# Nanobody variants against an ABM domain-containing protein

The target was an ABM domain-containing protein from Planctomycetia.

Target sequence: MICLAVTFVIKPASEDRAADCFRRLMEHSQSEPGCRMYLFHRCPTDPRKFFVYEQYDDEDALQAHNNSAHYAHYVRQELPPLVESVDLEKYVPL

Starting nanobody (VHH), numbered sequentially: EVQLVESGGGLVQAGGSLRLSCAASGSIKKIIYVGWYRQAPGKQRVVVASISDDGSTYYSNSVKGRFTISRDNAKNTVYLQMNSLKPEDTAVYYCWLLAQNSKPYWGQGTQVTVSS

All structures and changes in binding described here were computed, and none was measured.

## Side chains across the CDR loops

Ile32Phe/Ser50Met was expected to weaken the complex greatly relative to the starting design, the first incumbent. Binder Ile32 had rested against target Val86 and Leu88, while binder Ser50 had hydrogen-bonded to target Arg76. The variant could not be placed reliably on the target. Added bulk or loss of the serine hydroxyl may have been responsible, but the mutations were not separated.

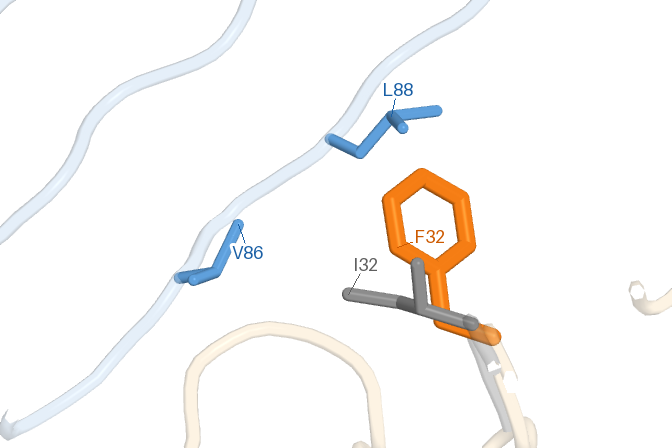
Ile32Phe overlaid on the earlier pose, with the old side chain gray, the new one orange, and target Val86 and Leu88 blue. Throughout, dashed lines are the polar contacts of just the one model drawn; the text follows the consensus of the predictions, so the two can differ.

The Leu98Arg variant, built from the same incumbent, was predicted to be a much weaker binder. Leu98 in CDR3 had made a hydrophobic contact with target Val86, and no dependable binding geometry emerged with arginine. A long, charged side chain probably suited this nonpolar spot poorly.

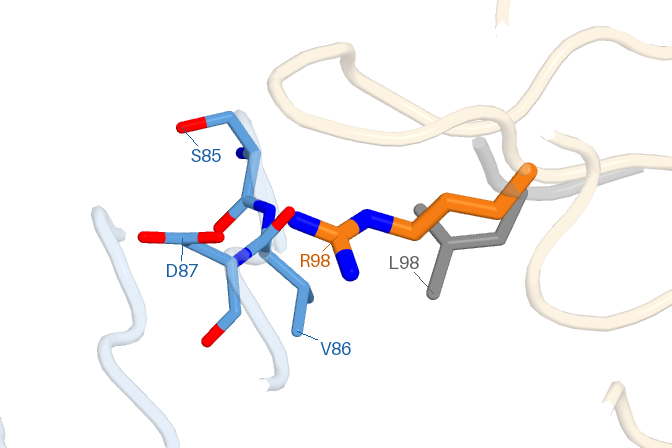
Leu98Arg overlaid on the earlier pose, beside target Ser85, Val86 and Asp87.

Incorporating Tyr58Glu/Lys103Asp sharply reduced predicted affinity. Binder Tyr58 had lain against target Ala72 and Arg76, whereas binder Lys103 had only grazed target Glu84. The new arrangement was uncertain. Removing the aromatic ring and putting an acid near Glu84 were both plausible costs, which this variant could not distinguish.

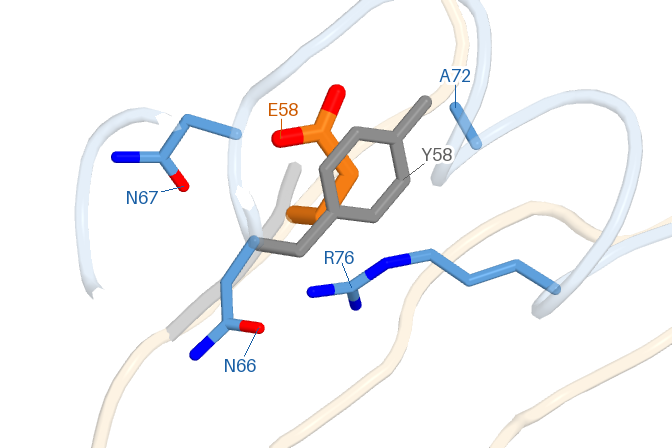
Tyr58Glu with target Asn66, Asn67, Ala72 and Arg76.

The affinity of the Gln100Glu variant was estimated to be lower than the incumbent's. Binder Gln100 had packed against target Asp87 and Leu88, hydrogen-bonding to the former and to the backbone of the latter. Although the new contacts could not be assigned, glutamate has nearly the same shape, so the likely causes were loss of the amide donor and repulsion from Asp87.

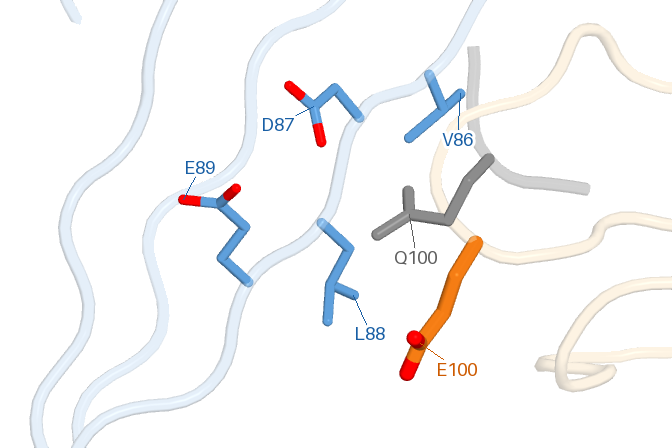
Gln100Glu with target Val86, Asp87, Leu88 and Glu89.

Ser50Thr/Leu98Phe was expected to destabilize the complex severely. The binder's serine had bonded to target Arg76 and its leucine had touched target Val86, but the variant gave no trustworthy pose. Threonine kept a hydroxyl and phenylalanine remained hydrophobic, which suggested that size or shape mattered at one or both sites.

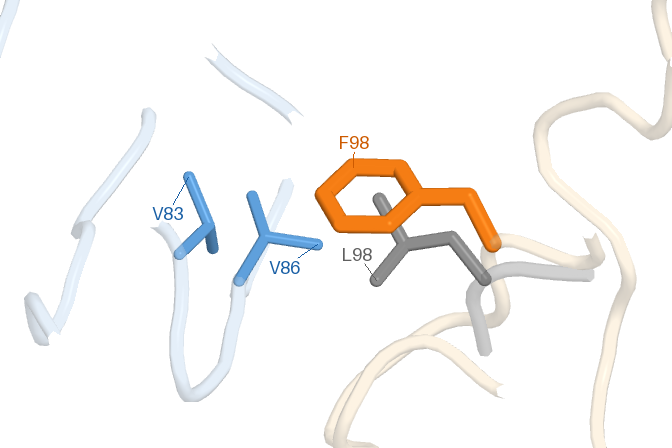
Leu98Phe with target Val83 and Val86.

Built from the unchanged incumbent, Thr57Gln/Leu98Ser was modelled as a far weaker binder. Binder Thr57 had only skirted target Gln63 and Asn67, while Leu98 had supplied the contact with target Val86. A small, polar serine could have forfeited that packing, although the pose was unresolved and a cost from Thr57Gln could not be excluded.

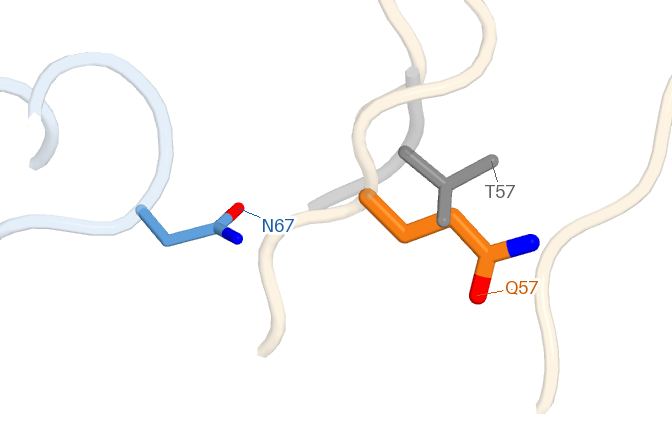
Thr57Gln with target Asn67.

Introducing Ser56Phe/Pro104Glu caused a large drop in computed affinity. Binder Ser56 had been marginally in contact with target Gln63 and Asn66, and binder Pro104 had sat against target Val83 and Glu84. No convincing complex was obtained. Repulsion between the new glutamate and Glu84 was one possible explanation, and crowding by the phenylalanine was another.

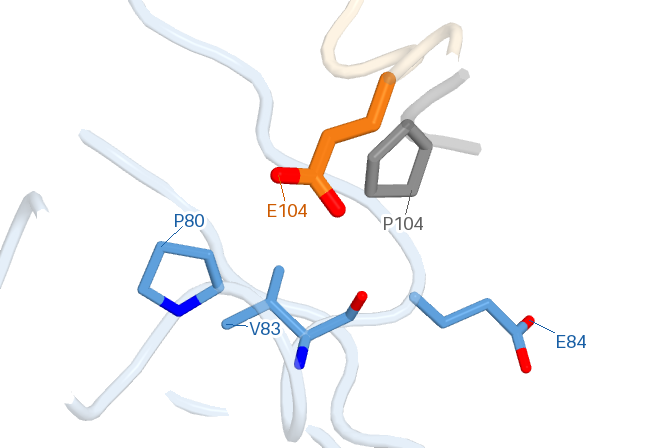
Pro104Glu with target Pro80, Val83 and Glu84.

The estimated affinity of Asp54Gln was close to that of the incumbent, which was retained. Binder Asp54 had formed a salt bridge with target Lys90 while lying near the like charge of target Glu59. Glutamine scarcely reached either residue. Removing the charge probably eliminated an attraction and a repulsion that roughly cancelled.

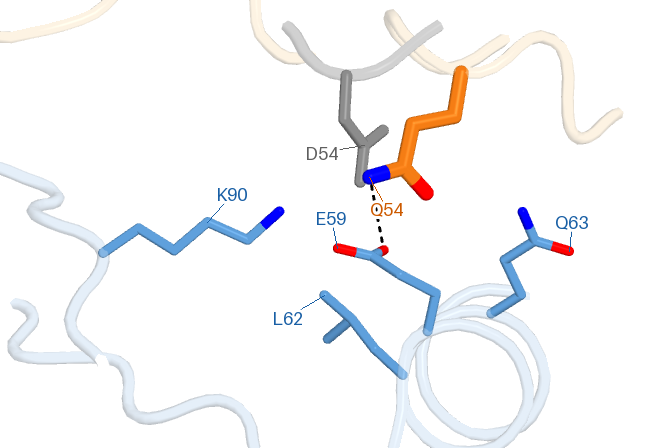
Asp54Gln with target Glu59, Leu62, Gln63 and Lys90.

## CDR3 along the target strand, and CDR1

Gln100Asn/Asn101Lys was expected to strengthen the complex greatly, and the variant became the incumbent. Binder Asn100 gave up the glutamine's contacts with target Asp87 but still packed against target Leu88 and bonded to its backbone. Binder Lys101 preserved the main-chain hydrogen bond to target Val86 and the packing against Asp87, and added salt bridges to target Asp87 and Glu89. Charge complementarity with this acidic strand was a likely benefit, though neither mutation was tested alone.

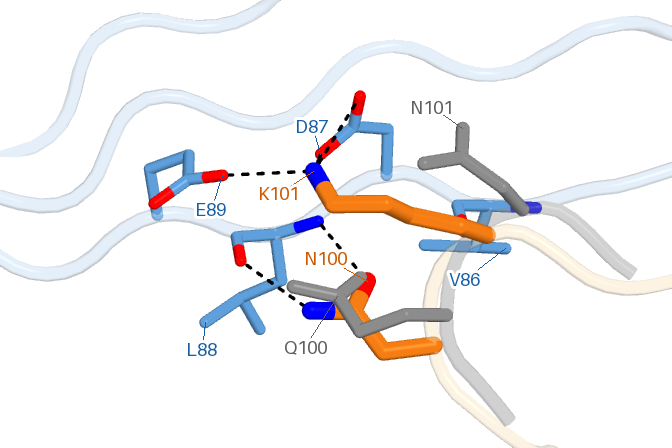
Gln100Asn/Asn101Lys with target Val86, Asp87, Leu88 and Glu89.

The Leu98Ile variant was built from this new incumbent and was predicted to be the weaker binder. Isoleucine contacted target Val86 as leucine had, and binder Ile32 regained a contact with the same residue. The contacts therefore did not explain the loss, which may have reflected a preference for leucine's shape.

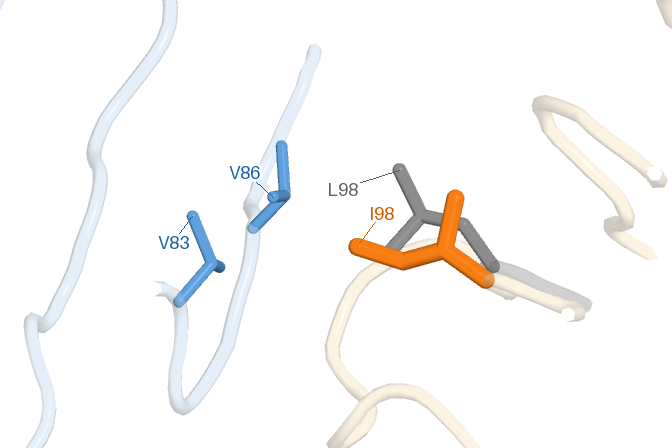
Leu98Ile with target Val83 and Val86.

Incorporating Val34Ile reduced predicted affinity. Neither side chain at this CDR1 position held a persistent contact with the target, although neighbouring Tyr33 gained packing and a hydrogen bond with target Tyr71. Those gains gave no reason for a decline, so an indirect effect within the nanobody was possible.

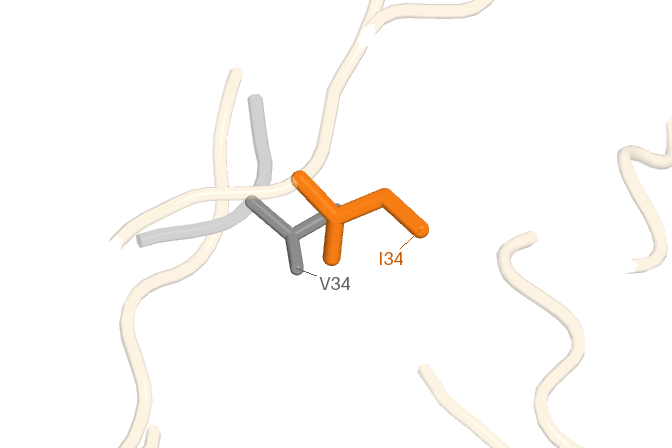
Val34Ile, with no target residue close enough to be drawn.

The affinity of Pro104Ala was estimated to exceed the incumbent's, and the mutation was carried forward. Binder Pro104 had simply leaned against target Glu84, whereas alanine formed a backbone-to-backbone hydrogen bond with it. Framework residues Tyr37 and Trp106 also gained contacts with target Pro80. Proline has no backbone NH and restricts the chain, so its replacement probably let CDR3 pair more fully with the target strand.

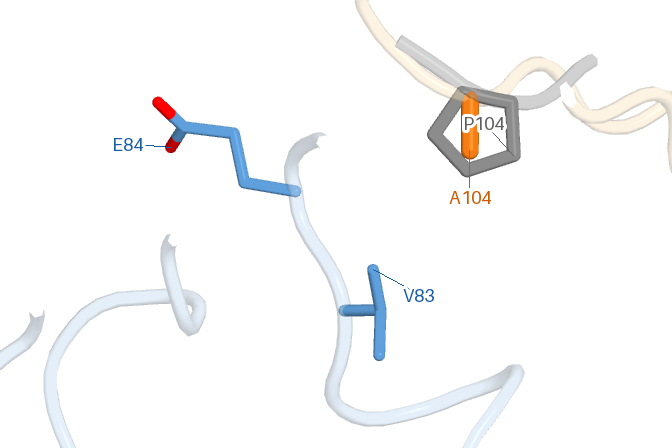
Pro104Ala with target Val83 and Glu84.

Tyr33Gln/Ser102Asn was expected to leave the strength of the complex about unchanged and was not adopted. Binder position 33 exchanged packing against target Arg76 for a hydrogen bond to target Tyr71, possibly an even trade. At binder position 102, asparagine only brushed target Glu84, Ser85 and Val86, as serine had.

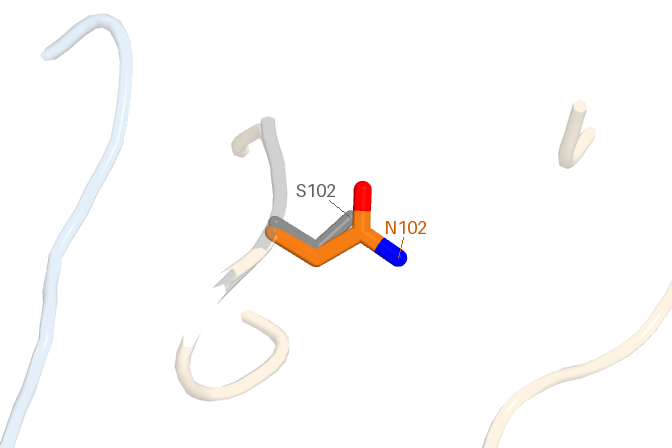
Ser102Asn, with no target residue near enough to appear.

Derived from the incumbent, the Ala104Val variant was modelled as the weaker binder. Valine kept the backbone bond to target Glu84 and added packing against Val83 and Glu84. Binder Tyr33 also engaged target Tyr71, and binder Tyr37 bonded to the backbone of target Gln77. However, framework Arg45 lost its backbone hydrogen bond to Gln77, and framework Val46 and Val47 lost packing against target Gln77 and Arg76, respectively. The larger side chain may have shifted the nanobody at the expense of its hold on the helix.

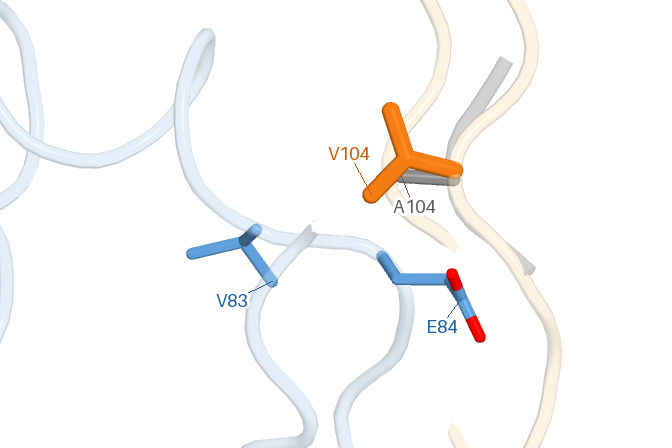
Ala104Val with target Val83 and Glu84.

Introducing Asn100Asp/Ser102Gly greatly reduced computed affinity. Binder Asp100 lost the asparagine's hold on target Leu88 and found no stable partner. Binder Lys101 lost its packing and salt bridge with target Asp87, and the backbone bond to target Val86 passed from Lys101 to Gly102. New contacts from binder Tyr33 to target Arg76 and binder Trp106 to target Pro81 evidently did not compensate. As with Gln100Glu, the acidic strand may have repelled the new charge, although glycine's flexibility could also have contributed.

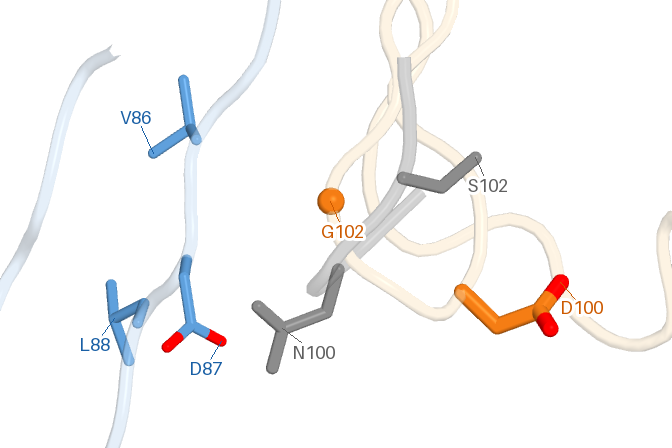
Asn100Asp/Ser102Gly with target Val86, Asp87 and Leu88.

The Ala99Leu/Asn100Gln variant had a lower estimated affinity than the incumbent. Binder position 99 remained barely within reach of target Val86. The restored Gln100 kept the bond to the backbone of target Leu88 and added one to Asp87, but no longer packed against Leu88. Binder Lys101 also lost its main-chain bond to Val86, suggesting that one or both larger residues disturbed the strand pairing.

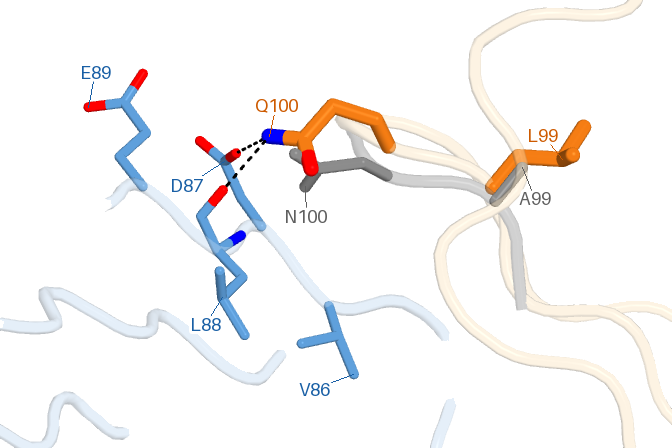
Ala99Leu/Asn100Gln with target Val86, Asp87, Leu88 and Glu89.

## The helix-facing aromatics and the interface rim

Trp96Gln/Leu98Pro was expected to weaken the complex. Binder Trp96 and Leu98 had packed against target Pro80 and Val86, respectively. The variant adopted a different pose, in which Gln96 had no lasting contact and Pro98 met target His28. Loss of hydrophobic surface, perhaps with backbone strain from proline, may have disfavored the original binding mode.

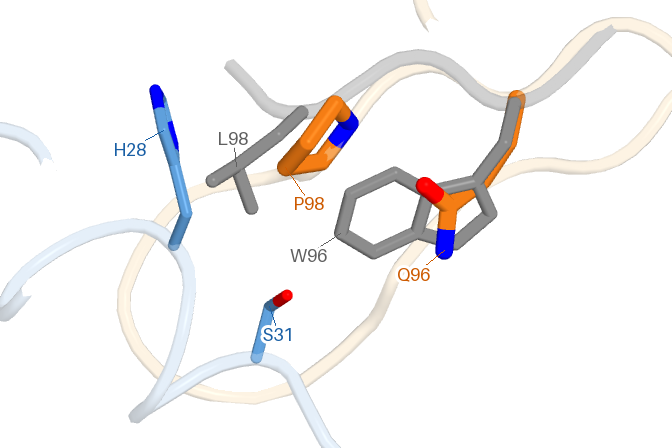
Trp96Gln/Leu98Pro near target His28 and Ser31, with the old binder overlaid on the new pose.

The Tyr58Glu/Trp96Phe variant was predicted to be neither clearly stronger nor weaker than the incumbent, which stayed in place. Binder Phe96 preserved the contact with target Pro80, while Glu58 kept target Arg76 but lost Ala72. Binder Ser52 gained hydrogen bonds to target Tyr71 and Arg76, and binder Asp53 formed a salt bridge with target Lys90, possibly offsetting the smaller side chains. Tolerance of Glu58 here cast suspicion on Lys103Asp in the earlier pair, although the backgrounds differed.

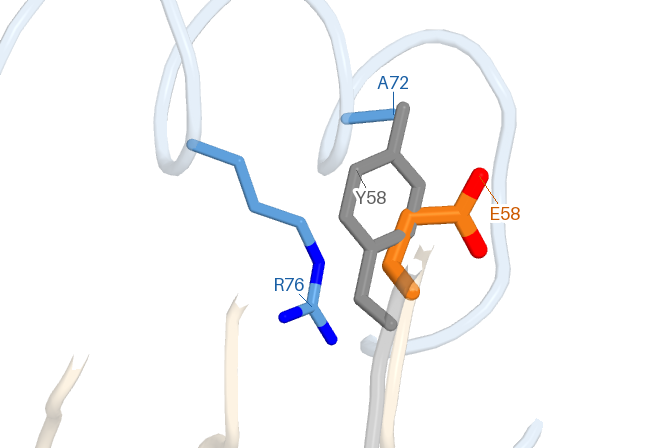
Tyr58Glu with target Ala72 and Arg76.

Incorporating Ile32Leu/Lys103Pro raised predicted affinity, and the variant became the incumbent. Binder Ile32 had by then held no consistent contact, and leucine only lightly touched target Val86 and Leu88. Binder Pro103, like the lysine before it, grazed target Glu84 and Ser85. These slight contacts did not account for the gain. Proline may have steadied CDR3, but neither mutation was isolated.

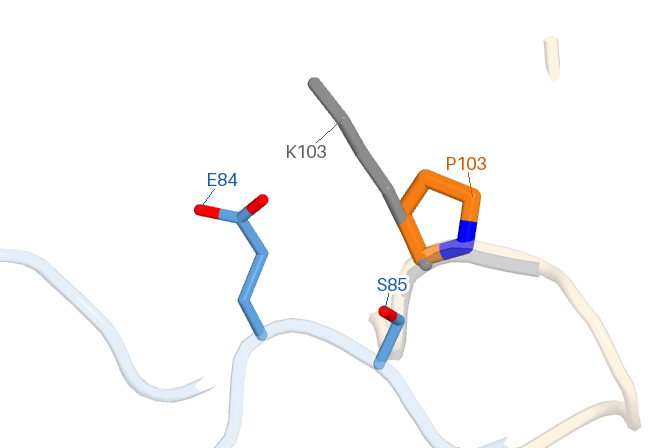
Lys103Pro with target Glu84 and Ser85.

## The interface favored by the predictions

The best design carried Ile32Leu/Gln100Asn/Asn101Lys/Lys103Pro/Pro104Ala and was predicted to bind far more strongly than the starting nanobody.

Final sequence: EVQLVESGGGLVQAGGSLRLSCAASGSIKKILYVGWYRQAPGKQRVVVASISDDGSTYYSNSVKGRFTISRDNAKNTVYLQMNSLKPEDTAVYYCWLLANKSPAYWGQGTQVTVSS

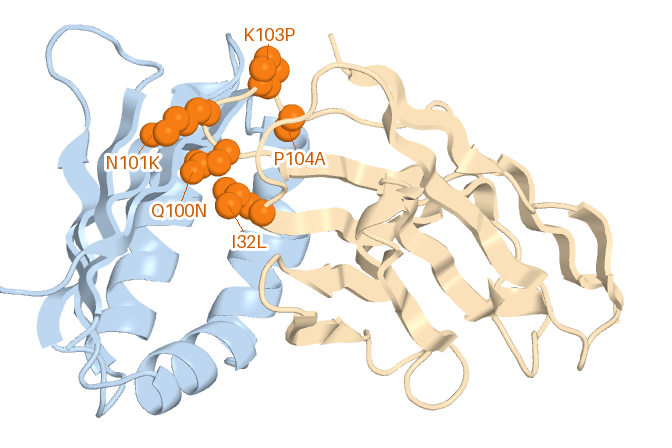
The whole final complex, with the target pale blue, the binder pale orange, and side chains that differ from the start as orange spheres.

The predictions favored a CDR3 that paired with the target strand from Glu84 to Glu89 and complemented its negative charge. In the best design, binder Asn100 engaged target Leu88, while binder Lys101 bonded to the backbone of target Val86 and formed salt bridges with Asp87 and Glu89. Binder position 104 was best served by alanine, which is small and has a free backbone NH. At position 98, leucine against target Val86 outperformed every variant that replaced it. Binder Leu32 and Pro103 were favored as a pair at the rim.

On the target's helical surface, binder Tyr37, Arg45, Val46, Val47 and Ser50 held Arg76 and Gln77 through hydrogen bonds and packing, and the aromatic Tyr37, Trp96 and Trp106 covered target Pro80. Binder positions 33, 54 and 58 appeared more permissive, and phenylalanine was tolerated at 96 alongside Tyr58Glu.

The predictions argued against acidic residues in the strand-facing part of CDR3, most directly at position 100, and against replacing Leu98 or enlarging Ala104. Variants that gained side-chain contacts while disrupting the strand pairing or the framework's hold on the helix were predicted to bind more weakly.